# Side-chain swaps in a minibinder against a Nitrospinota phosphatase-like domain

The binder covered a patch where the target's N-terminal strands lay beside a helix, presenting hydrophobic side chains bordered by polar and charged ones. The target was the beta-lactamase hydrolase-like protein phosphatase-like domain-containing protein from a Nitrospinota bacterium.

Target sequence: MEYFELAENLVFGRQPGRKDMQTLADQGIRTLVNVRMADEEEPELPPDAEREAAHELGMNFVHIPVNAANISDELSGEIHQKLSEARKDGPVYVH

Starting minibinder, 83 residues: MKEEERKELLKEFLEIEREFEPVLEKARKSKKKRVREKYGNLMNMIRIFKKLAEAGDVSPEEIKRFKRYFKKKGFSILREVKQ

Predicted starting complex, target first:
Amino acid sequence: MEYFELAENLVFGRQPGRKDMQTLADQGIRTLVNVRMADEEEPELPPDAEREAAHELGMNFVHIPVNAANISDELSGEIHQKLSEARKDGPVYVH
Amino acid sequence: MKEEERKELLKEFLEIEREFEPVLEKARKSKKKRVREKYGNLMNMIRIFKKLAEAGDVSPEEIKRFKRYFKKKGFSILREVKQ
């Protein structure tokens, strides 16, 4: 799976599909962070399905829906804090 | 020394982001879903990057890499909105 390394143990890439989930696990990803809105149309995987797939593959899953038009400093701080905690466990993939 | 370099690189990034504002605004309002999605993904990355940089959680080298990545994506979006 192609991704951009934003910082140590923190990478960013496109939304994973079902086959991509296994690839991410094989690449050593420890936590998936989904920042997409729950009402997104035609997702590769709905958030509930992604959570289930992640747990089945031994990865942690965090869903923090972000509306790009209305993101607050408080929400941005929460995202940063959760990413910092997850990065202590190993590589984090954000989409 | 690293903190001073990090702050200077962050200032340079913010100036580059400002130069792309008209292109990013067109991408936000684009009729093409693909262009709006590129905008949304890029803006989410920028927001995360800025928070990490403000907290001191990115090195000067990581700031330089993100700056190159941002410019590459910005020019890609520019080509999409001009067509």

The binder's second and third helices faced target Phe4, Leu6 and Phe12 on the strands and Ser76, His80 and Leu83 on the helix. Each mutant was made from the current lead, the best design so far. All structures and binding effects were computed, and confirming them would take experiments.

## 1. F66Y

Binder Phe66, in helix 3, rested against target Phe4 and Leu6. The swap to tyrosine was predicted to impair binding. No reliable pose emerged, though a hydroxyl may have been costly to bury in this nonpolar patch.

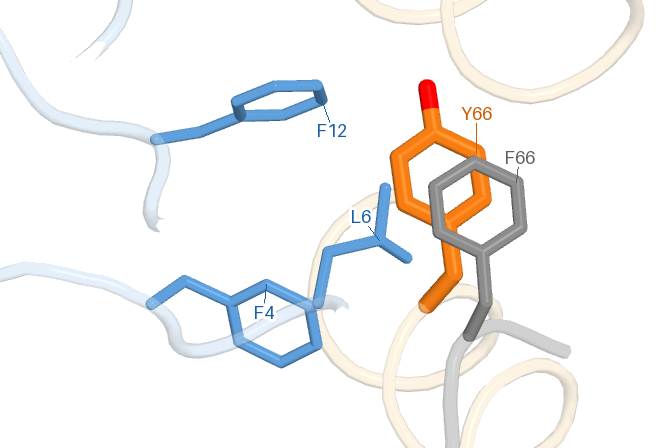
F66Y, with the old side chain gray, the new one orange, and target Phe4, Leu6 and Phe12 blue. Here and below, any dashes link polar atoms that lie close in one sampled model; the text goes by what most predictions agree on, which may be fewer bonds.

## 2. K51N, E62H, R65A

Binder Lys51 in helix 2 touched target Ser76. In helix 3, Glu62 touched target Ala7 and hydrogen-bonded to the Glu8 backbone, while Arg65 bonded to the target's Glu5 backbone. This mutant came out ahead in the prediction and became the current lead.

Asn51 now met target His80, Ala65 met target Phe4, and His62 lay along target Glu5, Leu6 and Ala7, hydrogen-bonding to Glu5. Binder Asp57 traded its bond to target His80 for a salt bridge with Arg87. Removing a carboxylate near the target's glutamates plausibly helped, but no swap was tested separately.

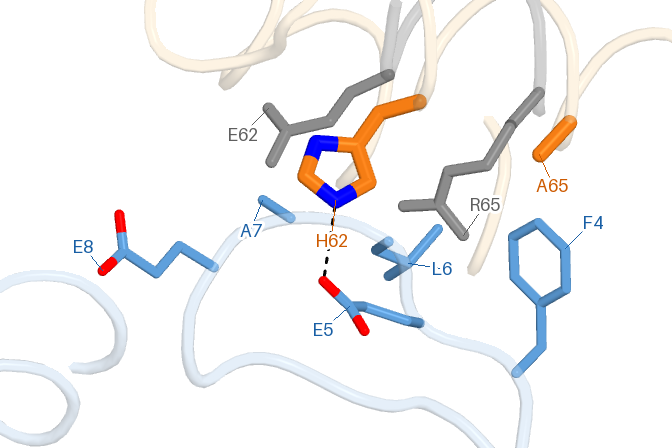
E62H and R65A beside the target stretch from Phe4 to Glu8.

## 3. L52I, F66K

Binder Leu52 in helix 2 contacted target Leu10, and Phe66 covered target Phe4 and Leu6. The mutant was expected to be a much weaker binder and could not be placed with confidence. Burying lysine's charge was a likely penalty, although isoleucine's branching could also have interfered.

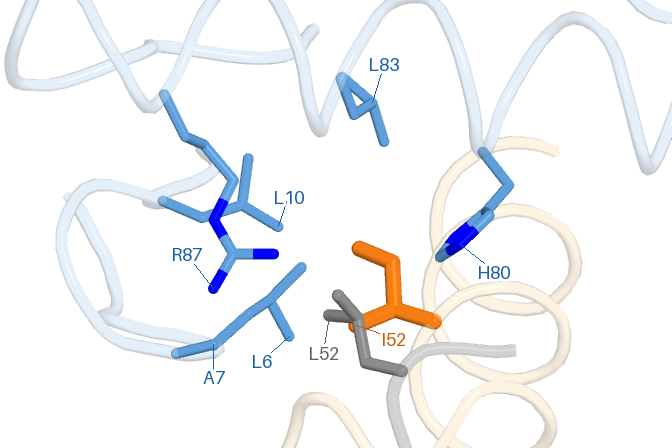
L52I among target Leu6, Ala7, Leu10, His80, Leu83 and Arg87.

## 4. M45P

From the middle of helix 2, binder Met45 reached target Phe4, Leu6 and Phe12. Proline was far inferior by the score. The binder shifted, and Pro45 only grazed target Ser76. Lacking a backbone NH, proline probably distorted the helix as well as removing hydrophobic contact.

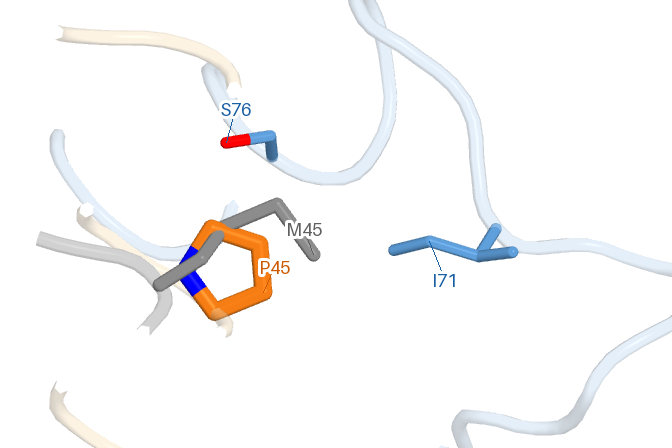
M45P near target Ile71 and Ser76, with the old binder laid onto the new pose.

## 5. M1S

Met1, at the binder's N-terminus, had no lasting contact with the target. Serine there was predicted to improve binding and was carried forward. Ser1 made no steady contact either. Elsewhere, binder Asn41 gained a hydrogen bond to target Arg36, Ile48 moved from target Leu83 to Leu6 and Phe12, and Glu37 no longer sat near target Glu40. The contacts did not explain how this remote swap acted.

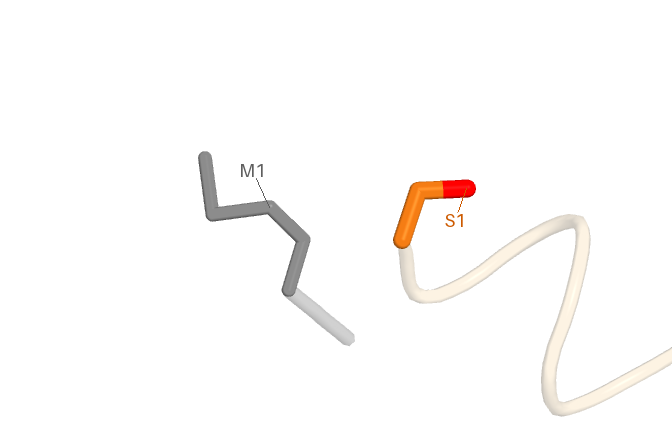
M1S, with no target residue close enough to draw.

## 6. A55L, D57S

Binder Ala55, late in helix 2, touched target His80, while Asp57 in the following loop bonded to target His80 and Arg87. The pair of swaps came out far behind in the prediction. In a shifted pose, Leu55 met target Phe12 and Gly13, and Ser57 reached target Arg14 and Arg36. Added bulk, the lost salt bridge or both may have displaced the binder.

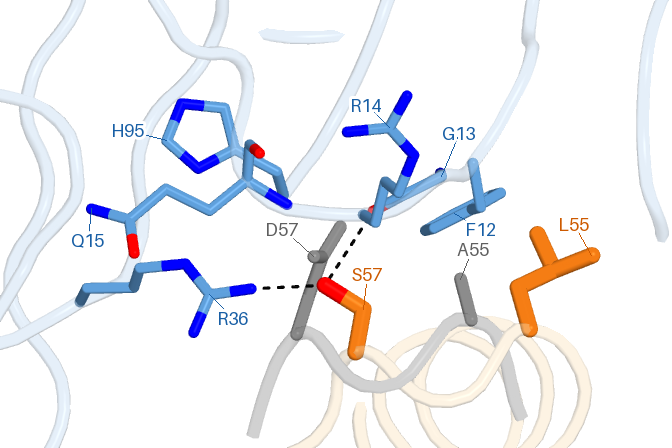
D57S and A55L near target Phe12, Gly13, Arg14 and Arg36, with the old binder laid onto the new pose.

## 7. R47L, I48L

In helix 2, binder Arg47 touched target Asn67, and Ile48 sat on target Leu6 and Phe12. Two leucines were predicted to impair binding severely. The binder docked differently, with Leu47 on target Tyr3 and Leu48 merely brushing hydrophobic residues. Nonpolar character alone apparently could not hold the earlier fit.

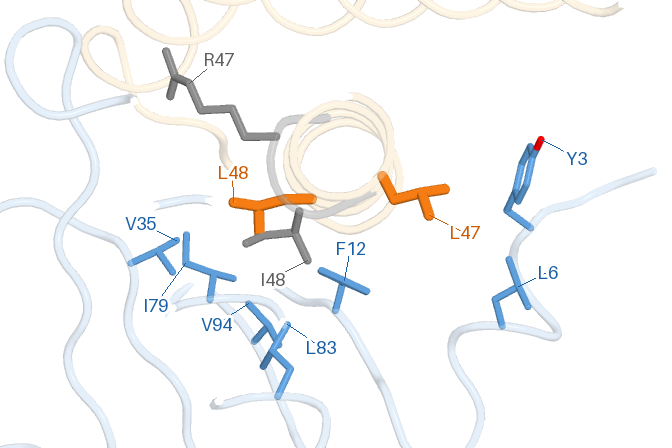
I48L and R47L with target Tyr3, Leu6, Phe12, Val35 and Ile79.

## 8. N41R, K72R

Binder Asn41 in helix 2 hydrogen-bonded to target Arg36, whereas Lys72 in helix 3 had no stable partner on the target. Superior by the score, this mutant became the current lead.

Arg41 lay against target Arg36 despite their like charges, and Arg72 remained without steady contact. The pose shifted, bringing binder Tyr39, Asn44 and Arg47 onto target Ala68, Val66 and Ser72, respectively. This reseating may have outweighed the repulsion and a lost salt bridge from binder Lys33 to target Glu42, but neither swap could be credited alone.

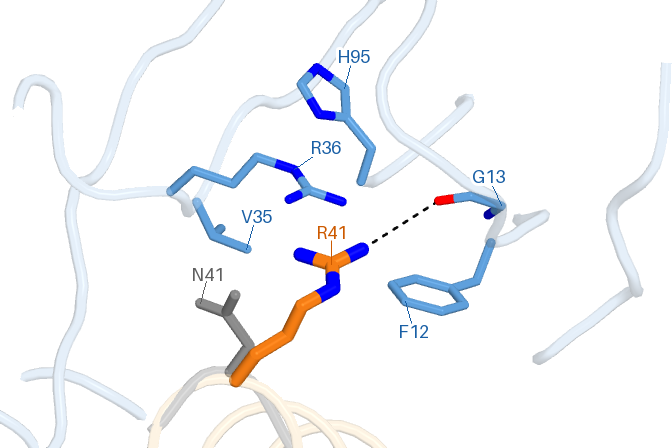
N41R near target Phe12, Val35 and Arg36, with the old binder laid onto the new pose.

## 9. R47S

Binder Arg47 now stretched across target Ile71, Ser72 and Ser76 and formed a salt bridge with Asp73. With serine, the design was expected to be a far weaker binder. Ser47 offered only a hydrogen bond to target Ser76, suggesting that arginine's reach and charge mattered.

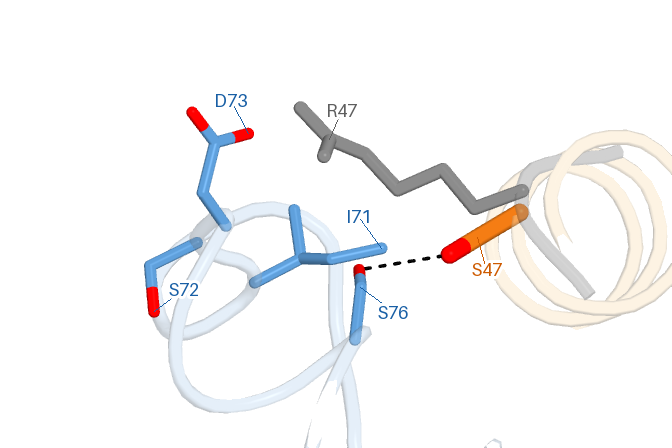
R47S beside target Ile71, Ser72, Asp73 and Ser76.

## 10. R47V, I48L, F66W

In the current lead, Arg47 paired with target Asp73, Ile48 touched target Ile79, and Phe66 lay on target Phe4 and Leu6. The prediction put this mutant far behind. Val47 kept only target Ile71, Leu48 moved to target Leu83, and Trp66 left target Phe4 while hydrogen-bonding to the Leu6 backbone. Given R47S, losing the arginine may have been enough.

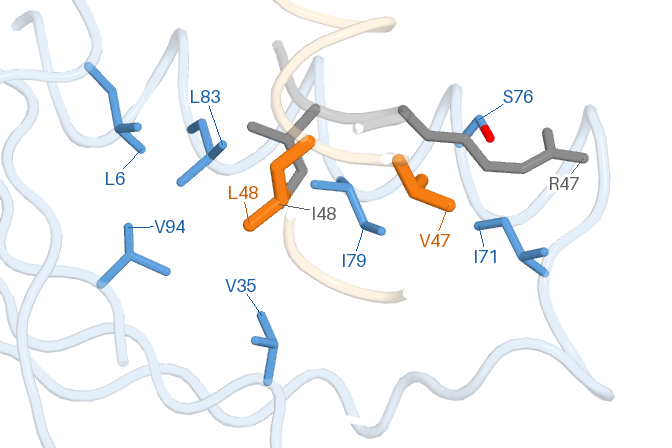
R47V and I48L with target Ile71, Ser76, Ile79 and Leu83.

## 11. E37S, D57Q, H62F

Binder Glu37 in helix 2 skimmed target Glu40 and Glu41, Asp57 paired with target Arg87, and His62 bonded to target Glu5. Together the swaps were predicted to impair binding greatly. The pose shifted, Ser37 had no steady contact, Gln57 only hydrogen-bonded to Arg87, and Phe62 touched target Glu5 and Leu6 without a hydrogen bond. Poorer polar anchoring was a plausible cause.

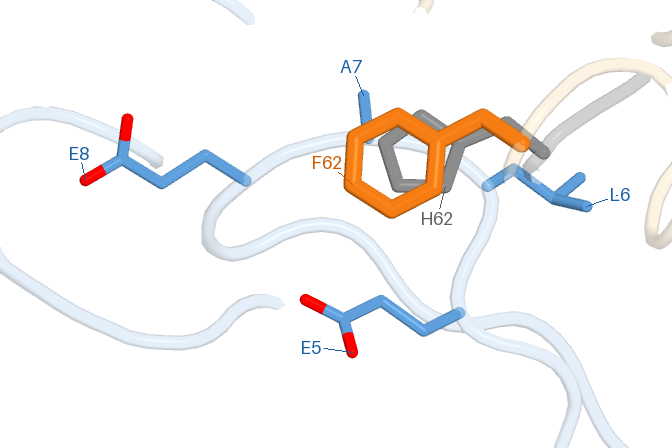
H62F alongside target Glu5, Leu6, Ala7 and Glu8.

## 12. Y39R

Binder Tyr39 in helix 2 leaned on target Ala68. Arginine was inferior by the score. It scarcely reached Ala68, and binder Arg47 lost its salt bridge to target Asp73. The aromatic ring may have helped seat the helix against this loop.

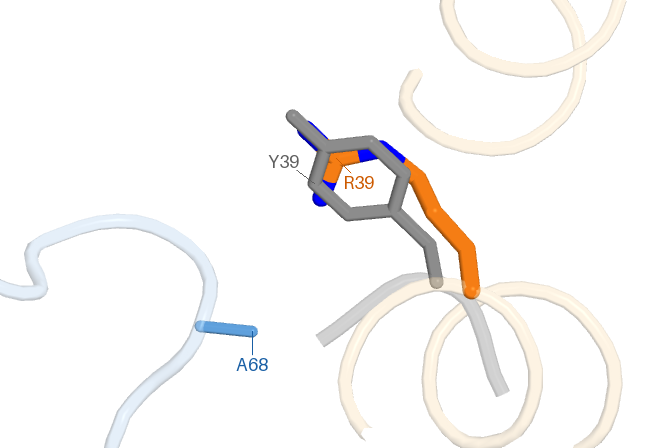
Y39R next to target Ala68.

## 13. K33A, E37D, D57H

Binder Lys33 in helix 2 hydrogen-bonded to the target's Asp39 backbone, Glu37 grazed target Glu40 and Glu41, and Asp57 paired with target Arg87. This combination was expected to be a much weaker binder. As the pose shifted, Ala33 lost contact, Asp37 approached target Met37 and Asp39, and His57 hardly reached Arg87. Charge matching probably suffered at both ends of the interface.

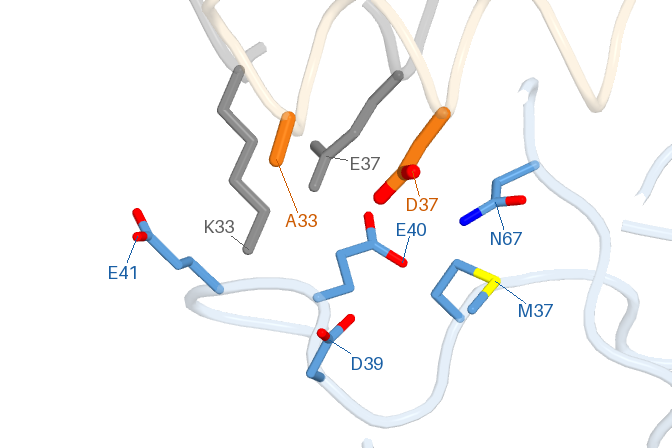
E37D and K33A near target Met37, Asp39, Glu40 and Glu41.

## 14. H62Q

Binder His62 ran along target Glu5, Leu6 and Ala7. Glutamine came out far behind in the prediction. It kept the hydrogen bond to Glu5 and the contacts with Leu6 and Ala7, but no longer nestled against Glu5. The ring's shape may have mattered, though this small change did not fully explain the drop.

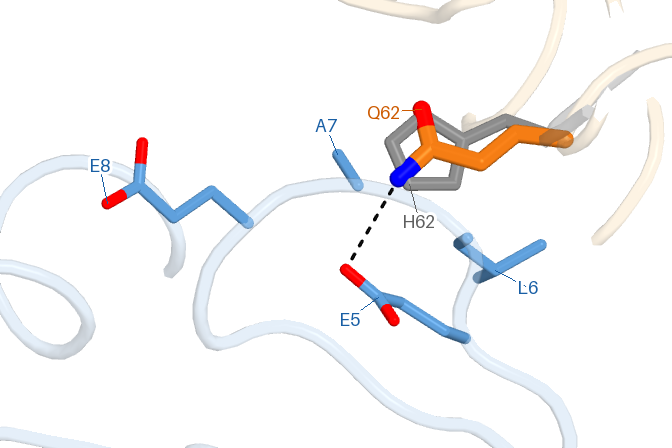
H62Q beside target Glu5, Leu6, Ala7 and Glu8.

## 15. N44L, D57R

Binder Asn44 in helix 2 touched target Val66, and Asp57 held target Arg87. The swaps were predicted to impair binding. Leu44 spread across target Val35, Val66, Ile71, Ser76 and Ile79, but Arg57 lost the salt bridge and binder Asn51 lost its hold on target Ser76 and His80. The charge reversal may have outweighed the added packing.

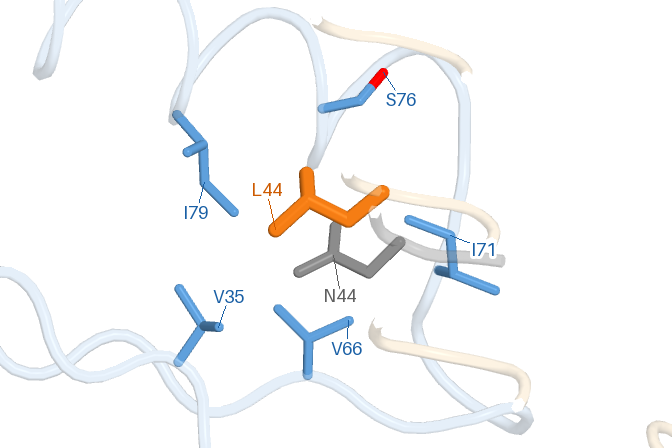
N44L among target Val35, Val66, Ile71, Ser76 and Ile79.

## 16. G40Y, M45L, H62F

Binder Gly40 in helix 2 lay just within reach of target Ala68, Met45 covered target Leu6 and Phe12, and His62 bonded to target Glu5. The mutant was far inferior by the score. With no dependable pose, crowding by tyrosine, a poorer leucine fit and loss of histidine's hydrogen bond all remained possible causes.

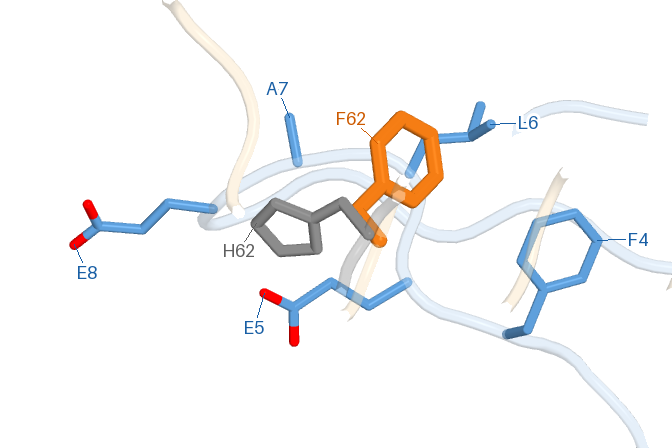
H62F near target Phe4 through Glu8, with the mutant laid onto the earlier design's pose.

## The resulting design

Mutant 8 was the overall best, carrying M1S, N41R, K51N, E62H, R65A and K72R. It was expected to be a much stronger binder than the start, and its interface was modelled with confidence.

Final sequence: SKEEERKELLKEFLEIEREFEPVLEKARKSKKKRVREKYGRLMNMIRIFKNLAEAGDVSPEHIKAFKRYFKRKGFSILREVKQ

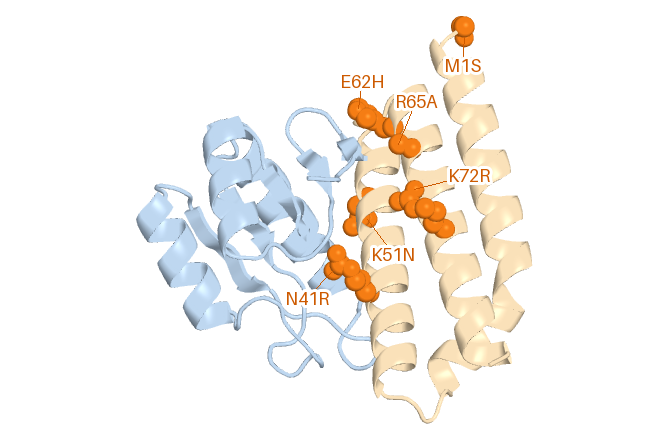
The final complex, with the target pale blue, the binder pale orange and the changed side chains as orange spheres.

## What this target wants from a binder

The predictions favored nonpolar cover for target Phe4, Leu6, Leu10, Phe12 and Ile79, supplied by binder Met45, Ile48, Leu52, Ala65, Phe66 and Tyr69. Around that core, single swaps supported a long cationic Arg47 near target Asp73, a polar ring at His62 beside target Glu5, and an aromatic Tyr39 on target Ala68. An acidic Asp57 facing target Arg87 also appeared favored, although it was only replaced alongside other swaps.

The predictions disfavored proline within helix 2, polar groups at binder position 66, a short side chain at 47 and glutamine at 62. Added hydrophobic bulk did not pay off in mutants that also gave up the surrounding salt bridges or hydrogen bonds.